Side-chain changes in a nanobody against a bacterial endonuclease-like protein

The nanobody covered a surface made of one face of a helix, the loop after it, an exposed β-strand edge and part of the C-terminal tail. This surface belongs to a predicted bacterial endonuclease distantly related to archaeal Holliday junction resolvase. All structures and binding changes described here came from a computational model assessing predicted interfaces, and none was measured.

Target sequence: MSNFELQEKAVKAATRFIERKGYELLEAGWTSPEGTRIDLVANDEDTLVFIDVTATEYGEGGFEGGKVKRSDLEIAAASWLAGNSPDGEIQVRFDIIDMLVVSADRALLRHHINAFSCGVE

Starting nanobody: QVQLVETGGGLVQPGGSLKLSCAASGSILDFIIMGWYRQAPGKQRELVATMLFKYIVNSEDSVKGRFTISRDNAKNTVYLQMNSLKPEDTAVYYCNALSKKDLGYYYWGQGTQVTVSS

Co-folded model of the target and the binder:
């Protein structure tokens, strides 16, 4: 399976996952003018969540914790907000969803809420 | 060129408060991202708080409820209100900013020292 096909399937699975958690999906597969992707944009109640989805095949290195730097996701999020400025008192959050594909029909998923709050760039 | 200048640091007792200011100078006025970072001796620089336009990014529990970021676009200034200070908050505090005119390039201030000690 190509990396593009793996990523597309991962984003679809992550979408189903967050919708089951009660998130409202706003975007899937959005690309900023700078070329940085936002895999998912969603509302978690009054919080606007920008989500990076990472997928790897089992035995390739385990969970990786995300593929994008915080600064790149910040720039992409700012670009999205410039075109989609929500009203009201909205907080912003950055999450990571890691997926390990164990077999054709099985994947392990971890959702890292607020994943960059303690990191440096 | 753009210059970011932090002010408001100093020595304060535990439980005290400080308000940091970061004023931008130069020809660039449209910052879309402004934030505060800190670096304690022997540690890596860490994020304290960020604003994307008017939107505050959620922070970790270590400073949650104690530190509040705000900005005054008319003055091209970002603030960090620090309450209930602890010795663990001792660090050099840096502001940074991203302008839409220089996407992909963060400007950094020189830093201001905050020392929390009895």
């Amino acid at each position: 399976m190509s990396n593009f096909e793996l990523q597309e399937k991962a984003v679809k699975a992550a979408t189903r996952f967050i919708e089951r958690k009660g998130y409202e999906l706003l975007e899937a597969g959005w690309t900023s003018p700078e070329g940085t992707r936002i895999d998912l944009v969603a509302n978690d109640e009054d919080t606007l969540v920008f989500i990076d989805v990472t997928a790897t095949e089992y035995g390739e290195g385990g969970f990786e914790g995300g593929k994008v730097k915080r600064s790149d996701l910040e720039i992409a999020a700012a670009s999205w907000l410039a075109g989609n400025s929500p009203d009201g008192e909205i907080q912003v959050r950055f999450d990571i969803i890691d997926m390990l594909v164990v077999s054709a029909d099985r994947a392990l998923l971890r959702h890292h809420i607020n994943a960059f709050s303690c990191g440096v760039e | 060129q753009v210059q970011l200048v932090e002010t408001g640091g100093g020595l304060v007792q535990p439980g005290g408060s400080l308000k940091l200011s970061c004023a931008a100078s130069g020809s660039i006025l449209d910052f879309i991202i402004m934030g505060w970072y800190r670096q304690a001796p022997g540690k890596q620089r860490e994020l304290v708080a960020t604003m994307l336009f008017k939107y505050i990014v959620n922070s970790e529990d270590s400073v949650k409820g104690r530190f509040t970021i705000s900005r005054d676009n008319a003055k091209n200034t970002v603030y960090l209100q620090m309450n209930s200070l602890k010795p663990e908050d001792t660090a050099v505090y840096y502001c940074n900013a991203l302008s839409k005119k220089d996407l992909g390039y963060y400007y950094w201030g020189q830093g201001t020292q905050v020392t929390v000690s009895s």

Residues are numbered sequentially along each chain, without an antibody numbering scheme. At the outset, the binder's CDR2 covered the target's Leu81 and its neighbours, and binder residues 56 and 58 made backbone hydrogen bonds to target Val92. CDR1 and CDR3 met the helix around target Glu74. Each step edited the working design, the best so far, and was compared with it.

The first step, L52V+Y55Q in CDR2, gave a large predicted loss. Binder Leu52 had packed against target Ala77, Leu81 and Phe94. Binder Tyr55 had lain against target Leu81, Pro86, Ile90 and Val92, hydrogen bonding to the Pro86 backbone. The variant could not be placed reliably, perhaps because both replacements offered less nonpolar surface.

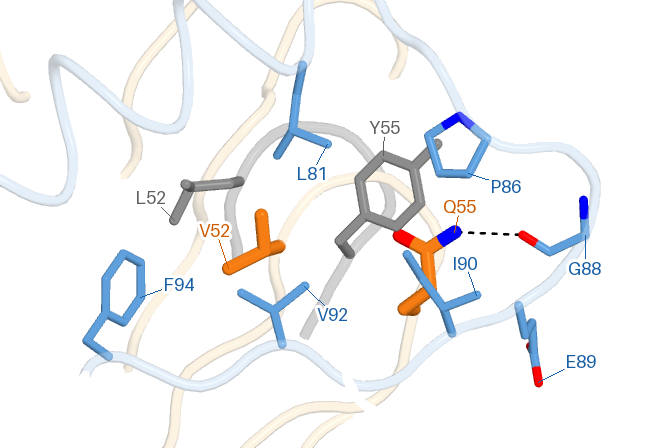
L52V+Y55Q near target Leu81, Pro86 and Phe94, with old side chains gray, new ones orange and target residues blue. Dashes in these pictures mark polar contacts in a single prediction; the text follows the consensus of the predictions, so the two can differ.

With Y106H in CDR3, predicted affinity was lower. The tyrosine had rested on target Ser71 and hydrogen bonded to Glu74, whereas the shorter histidine kept no consistent contact. New packing of binder Ile32 on target Ala78 apparently did not compensate.

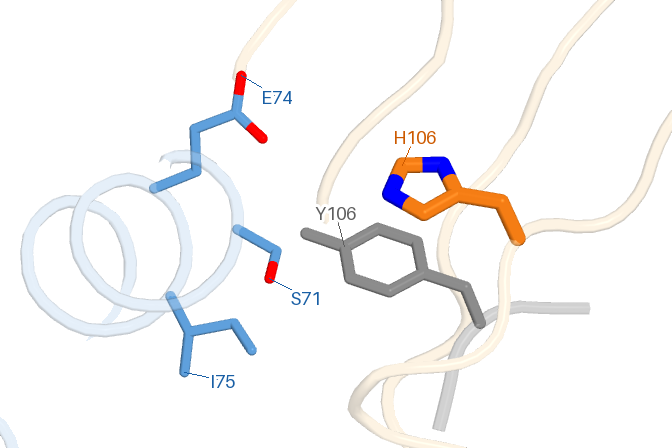
Y106H beside target Ser71, Glu74 and Ile75.

T50S+V57G, both in CDR2, made a much poorer predicted binder. Binder Thr50 had only grazed target Arg70 and Glu74, but Val57 had packed on target Val92 and Phe94. The complex became uncertain. Glycine removes that packing and loosens a strand, although the two edits were not separated.

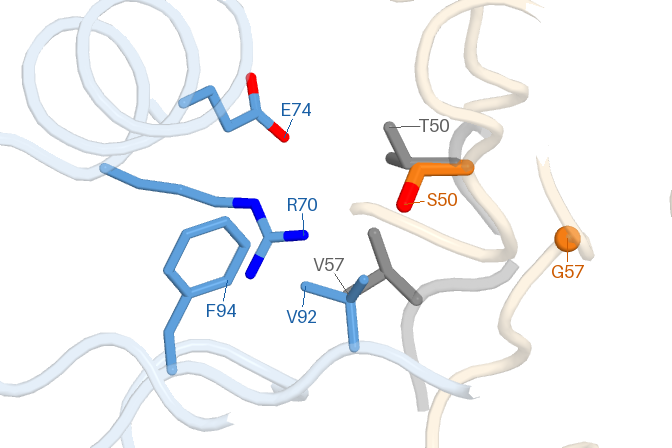
T50S+V57G overlaid on the earlier pose, near target Arg70, Val92 and Phe94.

V57W alone also brought a large predicted loss, with no dependable binding orientation. The space beside target Val92 and Phe94 probably suited a compact valine and could not hold an indole ring.

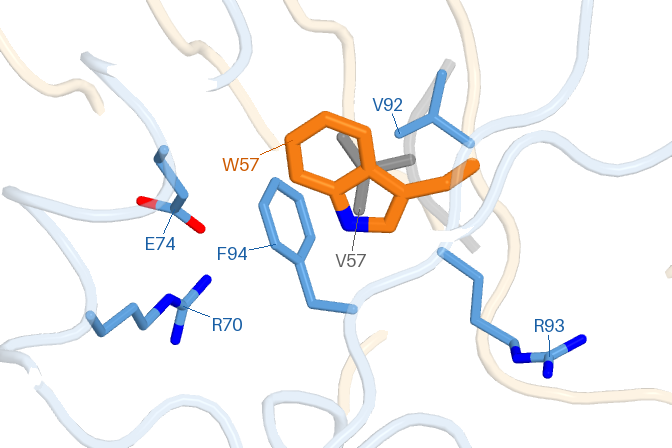
V57W beside target Val92, Arg93 and Phe94.

Predicted affinity was far lower for T50I+V57E, whose position on the target was unresolved. Glutamate would put a charge against the nonpolar target Val92 and Phe94, while isoleucine would add bulk near target Arg70. Either could have contributed.

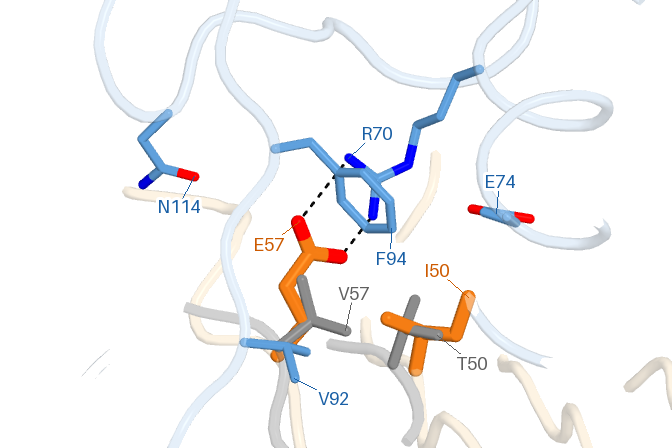
T50I+V57E near target Arg70, Glu74, Val92 and Phe94.

The next step, Y55F, produced a large predicted loss. Phenylalanine keeps the ring but lacks the hydroxyl, and the model no longer settled on a complex. This suggested that the hydrogen bond to the backbone of target Pro86 mattered, beyond the ring's packing.

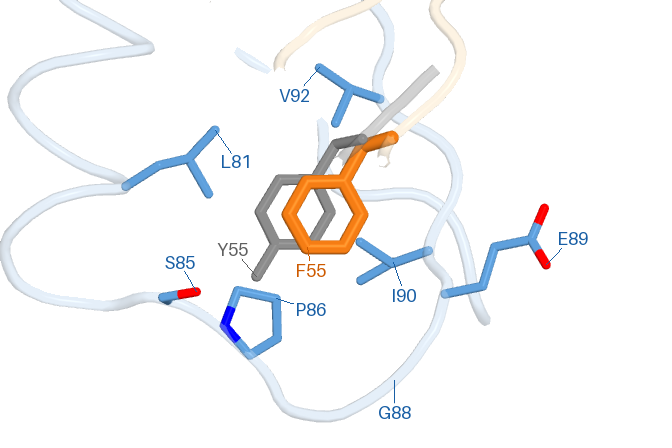
Y55F among target Leu81, Pro86, Ile90 and Val92.

Y55L+G104L was a far poorer predicted binder, without a trustworthy placement. Leucine at binder position 55 could not hydrogen bond to target Pro86 through its side chain, which may be explanation enough. CDR3 Gly104 had only brushed target Ile75, and its share was unknown.

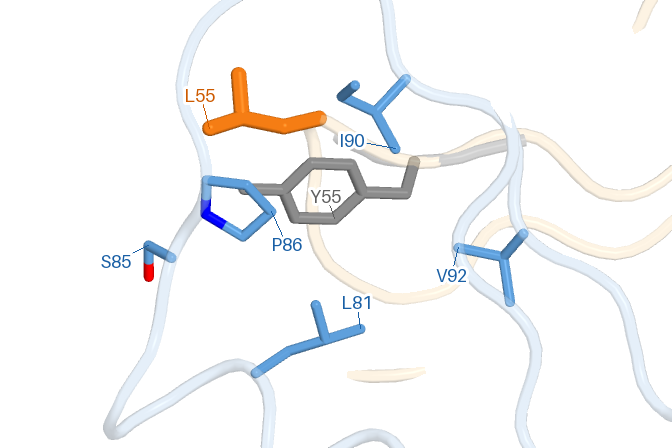
Y55L overlaid on the earlier pose, among target Leu81, Pro86 and Val92.

For F53V+Y55Q, predicted affinity was much lower. CDR2 Phe53 had covered target Ala78, Leu81 and Ala82, small or aliphatic residues well suited to a flat ring. No firm complex emerged with both aromatics gone, and the cost of losing Phe53 alone remained open.

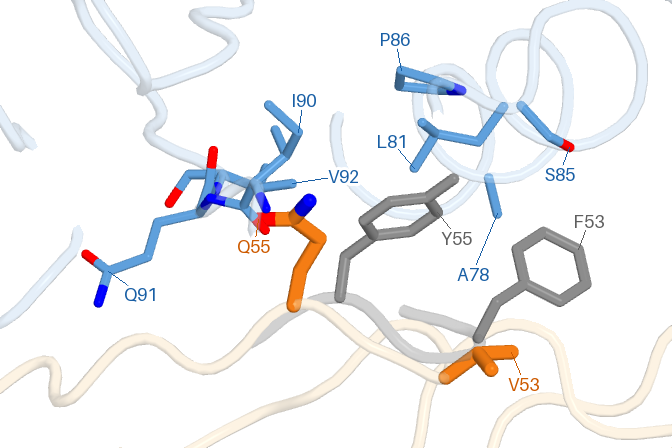
F53V+Y55Q overlaid on the earlier pose, near target Ala78, Leu81 and Pro86.

A large predicted loss followed I56Y in CDR2, and the binding mode became unclear. Binder Ile56 had paired with target Val92 through its backbone, which tyrosine could also do, so the contacts did not explain the result. The larger side chain may have disturbed the strand.

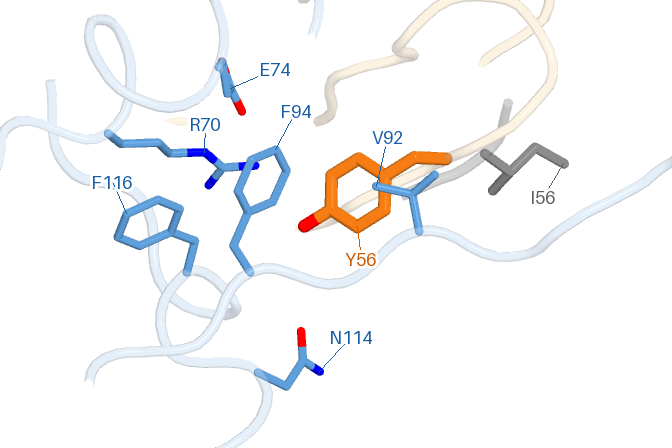
I56Y near target Val92, Phe94 and Phe116.

Y106F gave a poorer predicted binder, which could not be positioned with confidence. Like histidine earlier, phenylalanine lacked the hydroxyl that had reached target Glu74, implying that a ring near target Ser71 was insufficient.

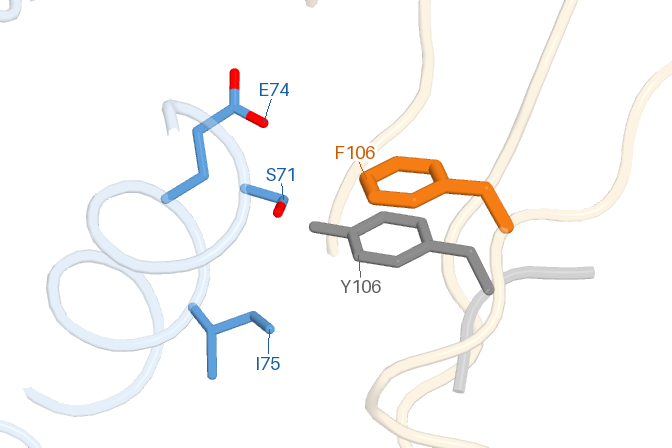
Y106F beside target Ser71, Glu74 and Ile75.

Y55Q+N58Y led to a predicted loss and an uncertain complex. The binder again lacked its ring at position 55, and CDR2 Asn58, a backbone partner of target Val92, became bulkier. No contacts explained why this loss was milder than with the other Y55Q pairs.

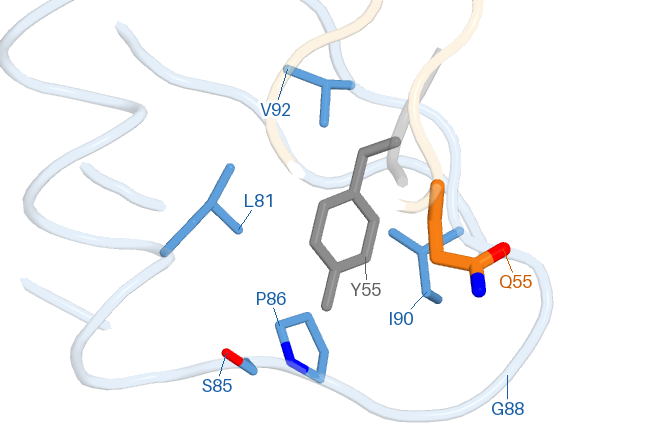
Y55Q overlaid on the earlier pose, among target Leu81, Pro86 and Ile90.

With L52N+Y55K, predicted affinity was far lower. No reliable arrangement was found, plausibly because an amide and a charged amine now faced the hydrophobic patch around target Leu81, Val92 and Phe94.

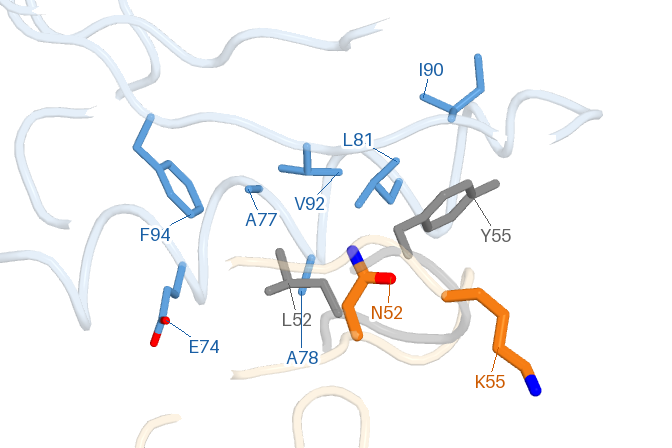
L52N+Y55K overlaid on the earlier pose, near target Leu81, Val92 and Phe94.

I32F+L52N resulted in a large predicted loss, again leaving the pose in doubt. CDR1 Ile32 had scarcely reached target Ala78. Tyr55 was intact this time, so polarity at binder position 52, bulk at 32, or both might have been responsible. None of the edits so far was kept.

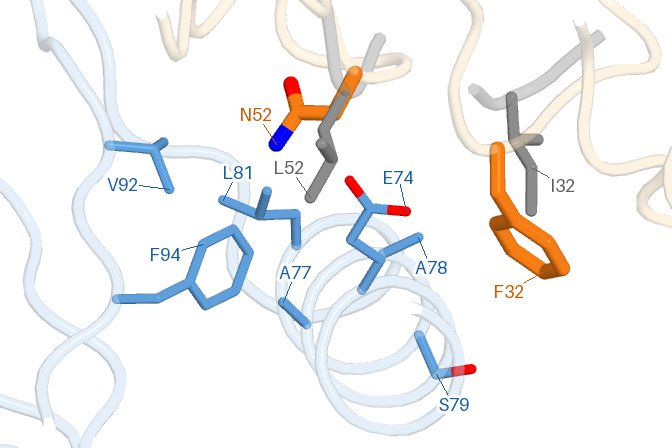
I32F+L52N overlaid on the earlier pose, near target Ala77, Ala78 and Leu81.

N58D+L98R brought a predicted gain and became the working design. Binder Asp58 retained the backbone bond to target Val92 and added packing on Arg93 and Asn114. In CDR3, Leu98 had packed on target Ile75, whereas Arg98 formed a salt bridge with target Glu74 and a hydrogen bond to the Ser71 backbone. Binder Ile33 and Leu103 now met target Ile75, and binder Leu52 reached target Glu74. Each new charge lay near an opposite one, a plausible benefit, but neither edit was tested alone.

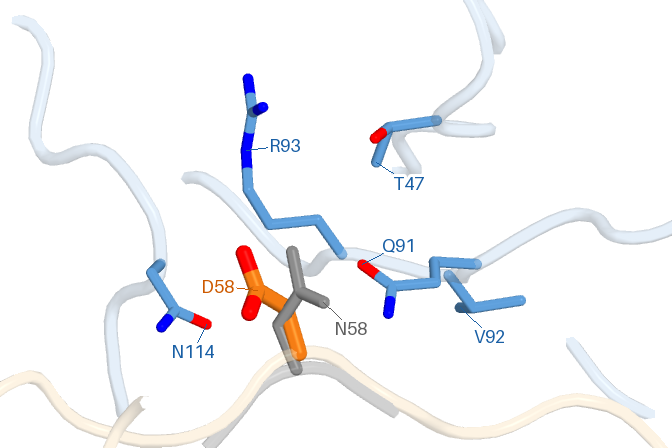
N58D beside target Val92, Arg93 and Asn114.

On this background, K54Y in CDR2 made a poorer predicted binder and was dropped. The lysine had been at the margin of target Pro86, and tyrosine found no lasting partner. Binder Ile33 also lost its packing on target Ala78. A rigid, neutral ring may suit this loop less than a flexible cation.

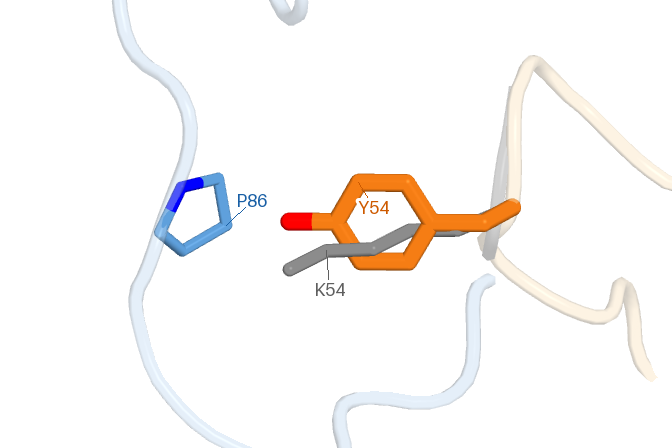
K54Y near target Pro86.

I32V made a better predicted binder and was carried forward. Binder Ile32 had hardly met target Ala78, and the smaller valine had no persistent target contact, so the contacts offered no explanation.

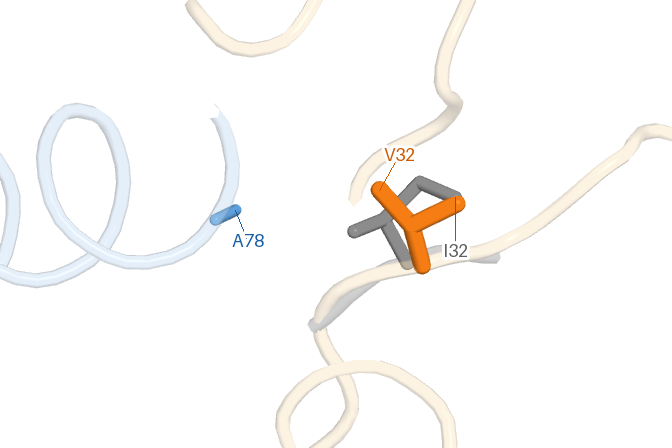
I32V near target Ala78.

Predicted affinity was much lower with I33R+V57F, which was discarded. CDR1 Ile33 had packed on target Glu74, Ile75 and Ala78, and the variant had no secure placement. Arginine may have fitted that tight contact badly despite the nearby acid. Phenylalanine, like tryptophan before it, may have crowded target Val92 and Phe94.

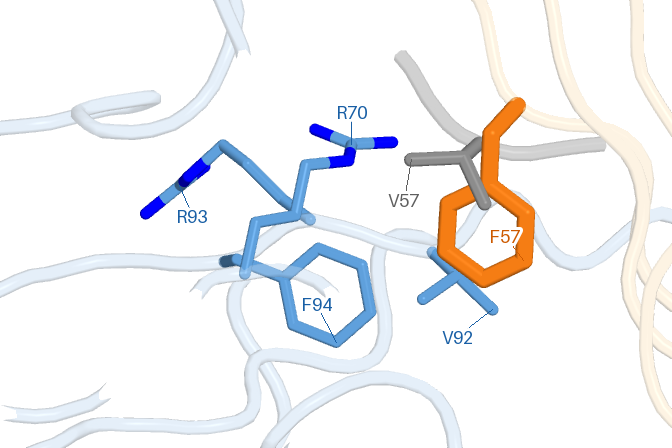
V57F overlaid on the earlier pose, beside target Val92 and Phe94.

L52I+K54R yielded a predicted gain and was kept. Binder Ile52 remained on target Glu74 and Leu81, exchanging Ala77 for Ala78. Binder Arg54 hydrogen bonded to the backbones of target Pro86 and Gly88, where lysine had made little contact, and binder Asp58 again packed on target Asn114. A guanidinium group can donate to several carbonyls at once, which may explain the gain, though the edits were not tested apart.

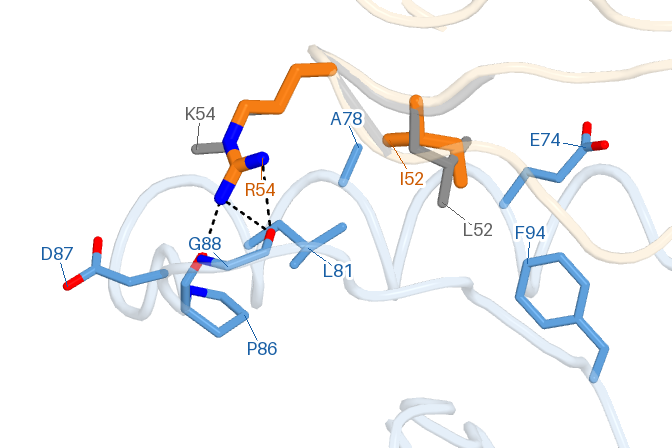
L52I+K54R near target Ala78, Leu81, Pro86 and Gly88.

The best design overall thus carried I32V+L52I+K54R+N58D+L98R. It was a far better predicted binder than the starting nanobody, with a confidently modelled interface.

Final nanobody: QVQLVETGGGLVQPGGSLKLSCAASGSILDFVIMGWYRQAPGKQRELVATMIFRYIVDSEDSVKGRFTISRDNAKNTVYLQMNSLKPEDTAVYYCNARSKKDLGYYYWGQGTQVTVSS

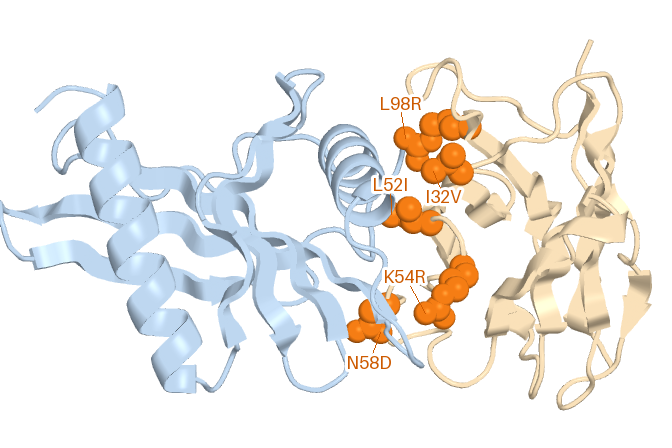
The final complex, with the target pale blue, the binder pale orange and side chains that differ from the start as orange spheres.

For this target, the predictions favored a CDR2 that paired with the strand edge at target Val92 while covering the hydrophobic patch around Leu81. On the binder, the clearest preferences were tyrosine at 55, supplying both ring and hydroxyl, compact valine at 57 and isoleucine at 56. The best design also had isoleucine at 33 and 52 and phenylalanine at 53 against the helix, although evidence for these came only from paired edits.

Around that core, the predictions favored matching polar groups: binder Arg98 for target Glu74, binder Asp58 beside target Arg93, and binder Arg54 for the backbone at target Pro86 and Gly88. Each arrived with a second edit. Valine was preferred to isoleucine at binder position 32. The changes to avoid were removing the hydroxyl of binder Tyr55 or Tyr106, placing aromatic rings at 54, 56 or 57, and probably turning polar side chains toward the target's hydrophobic patch.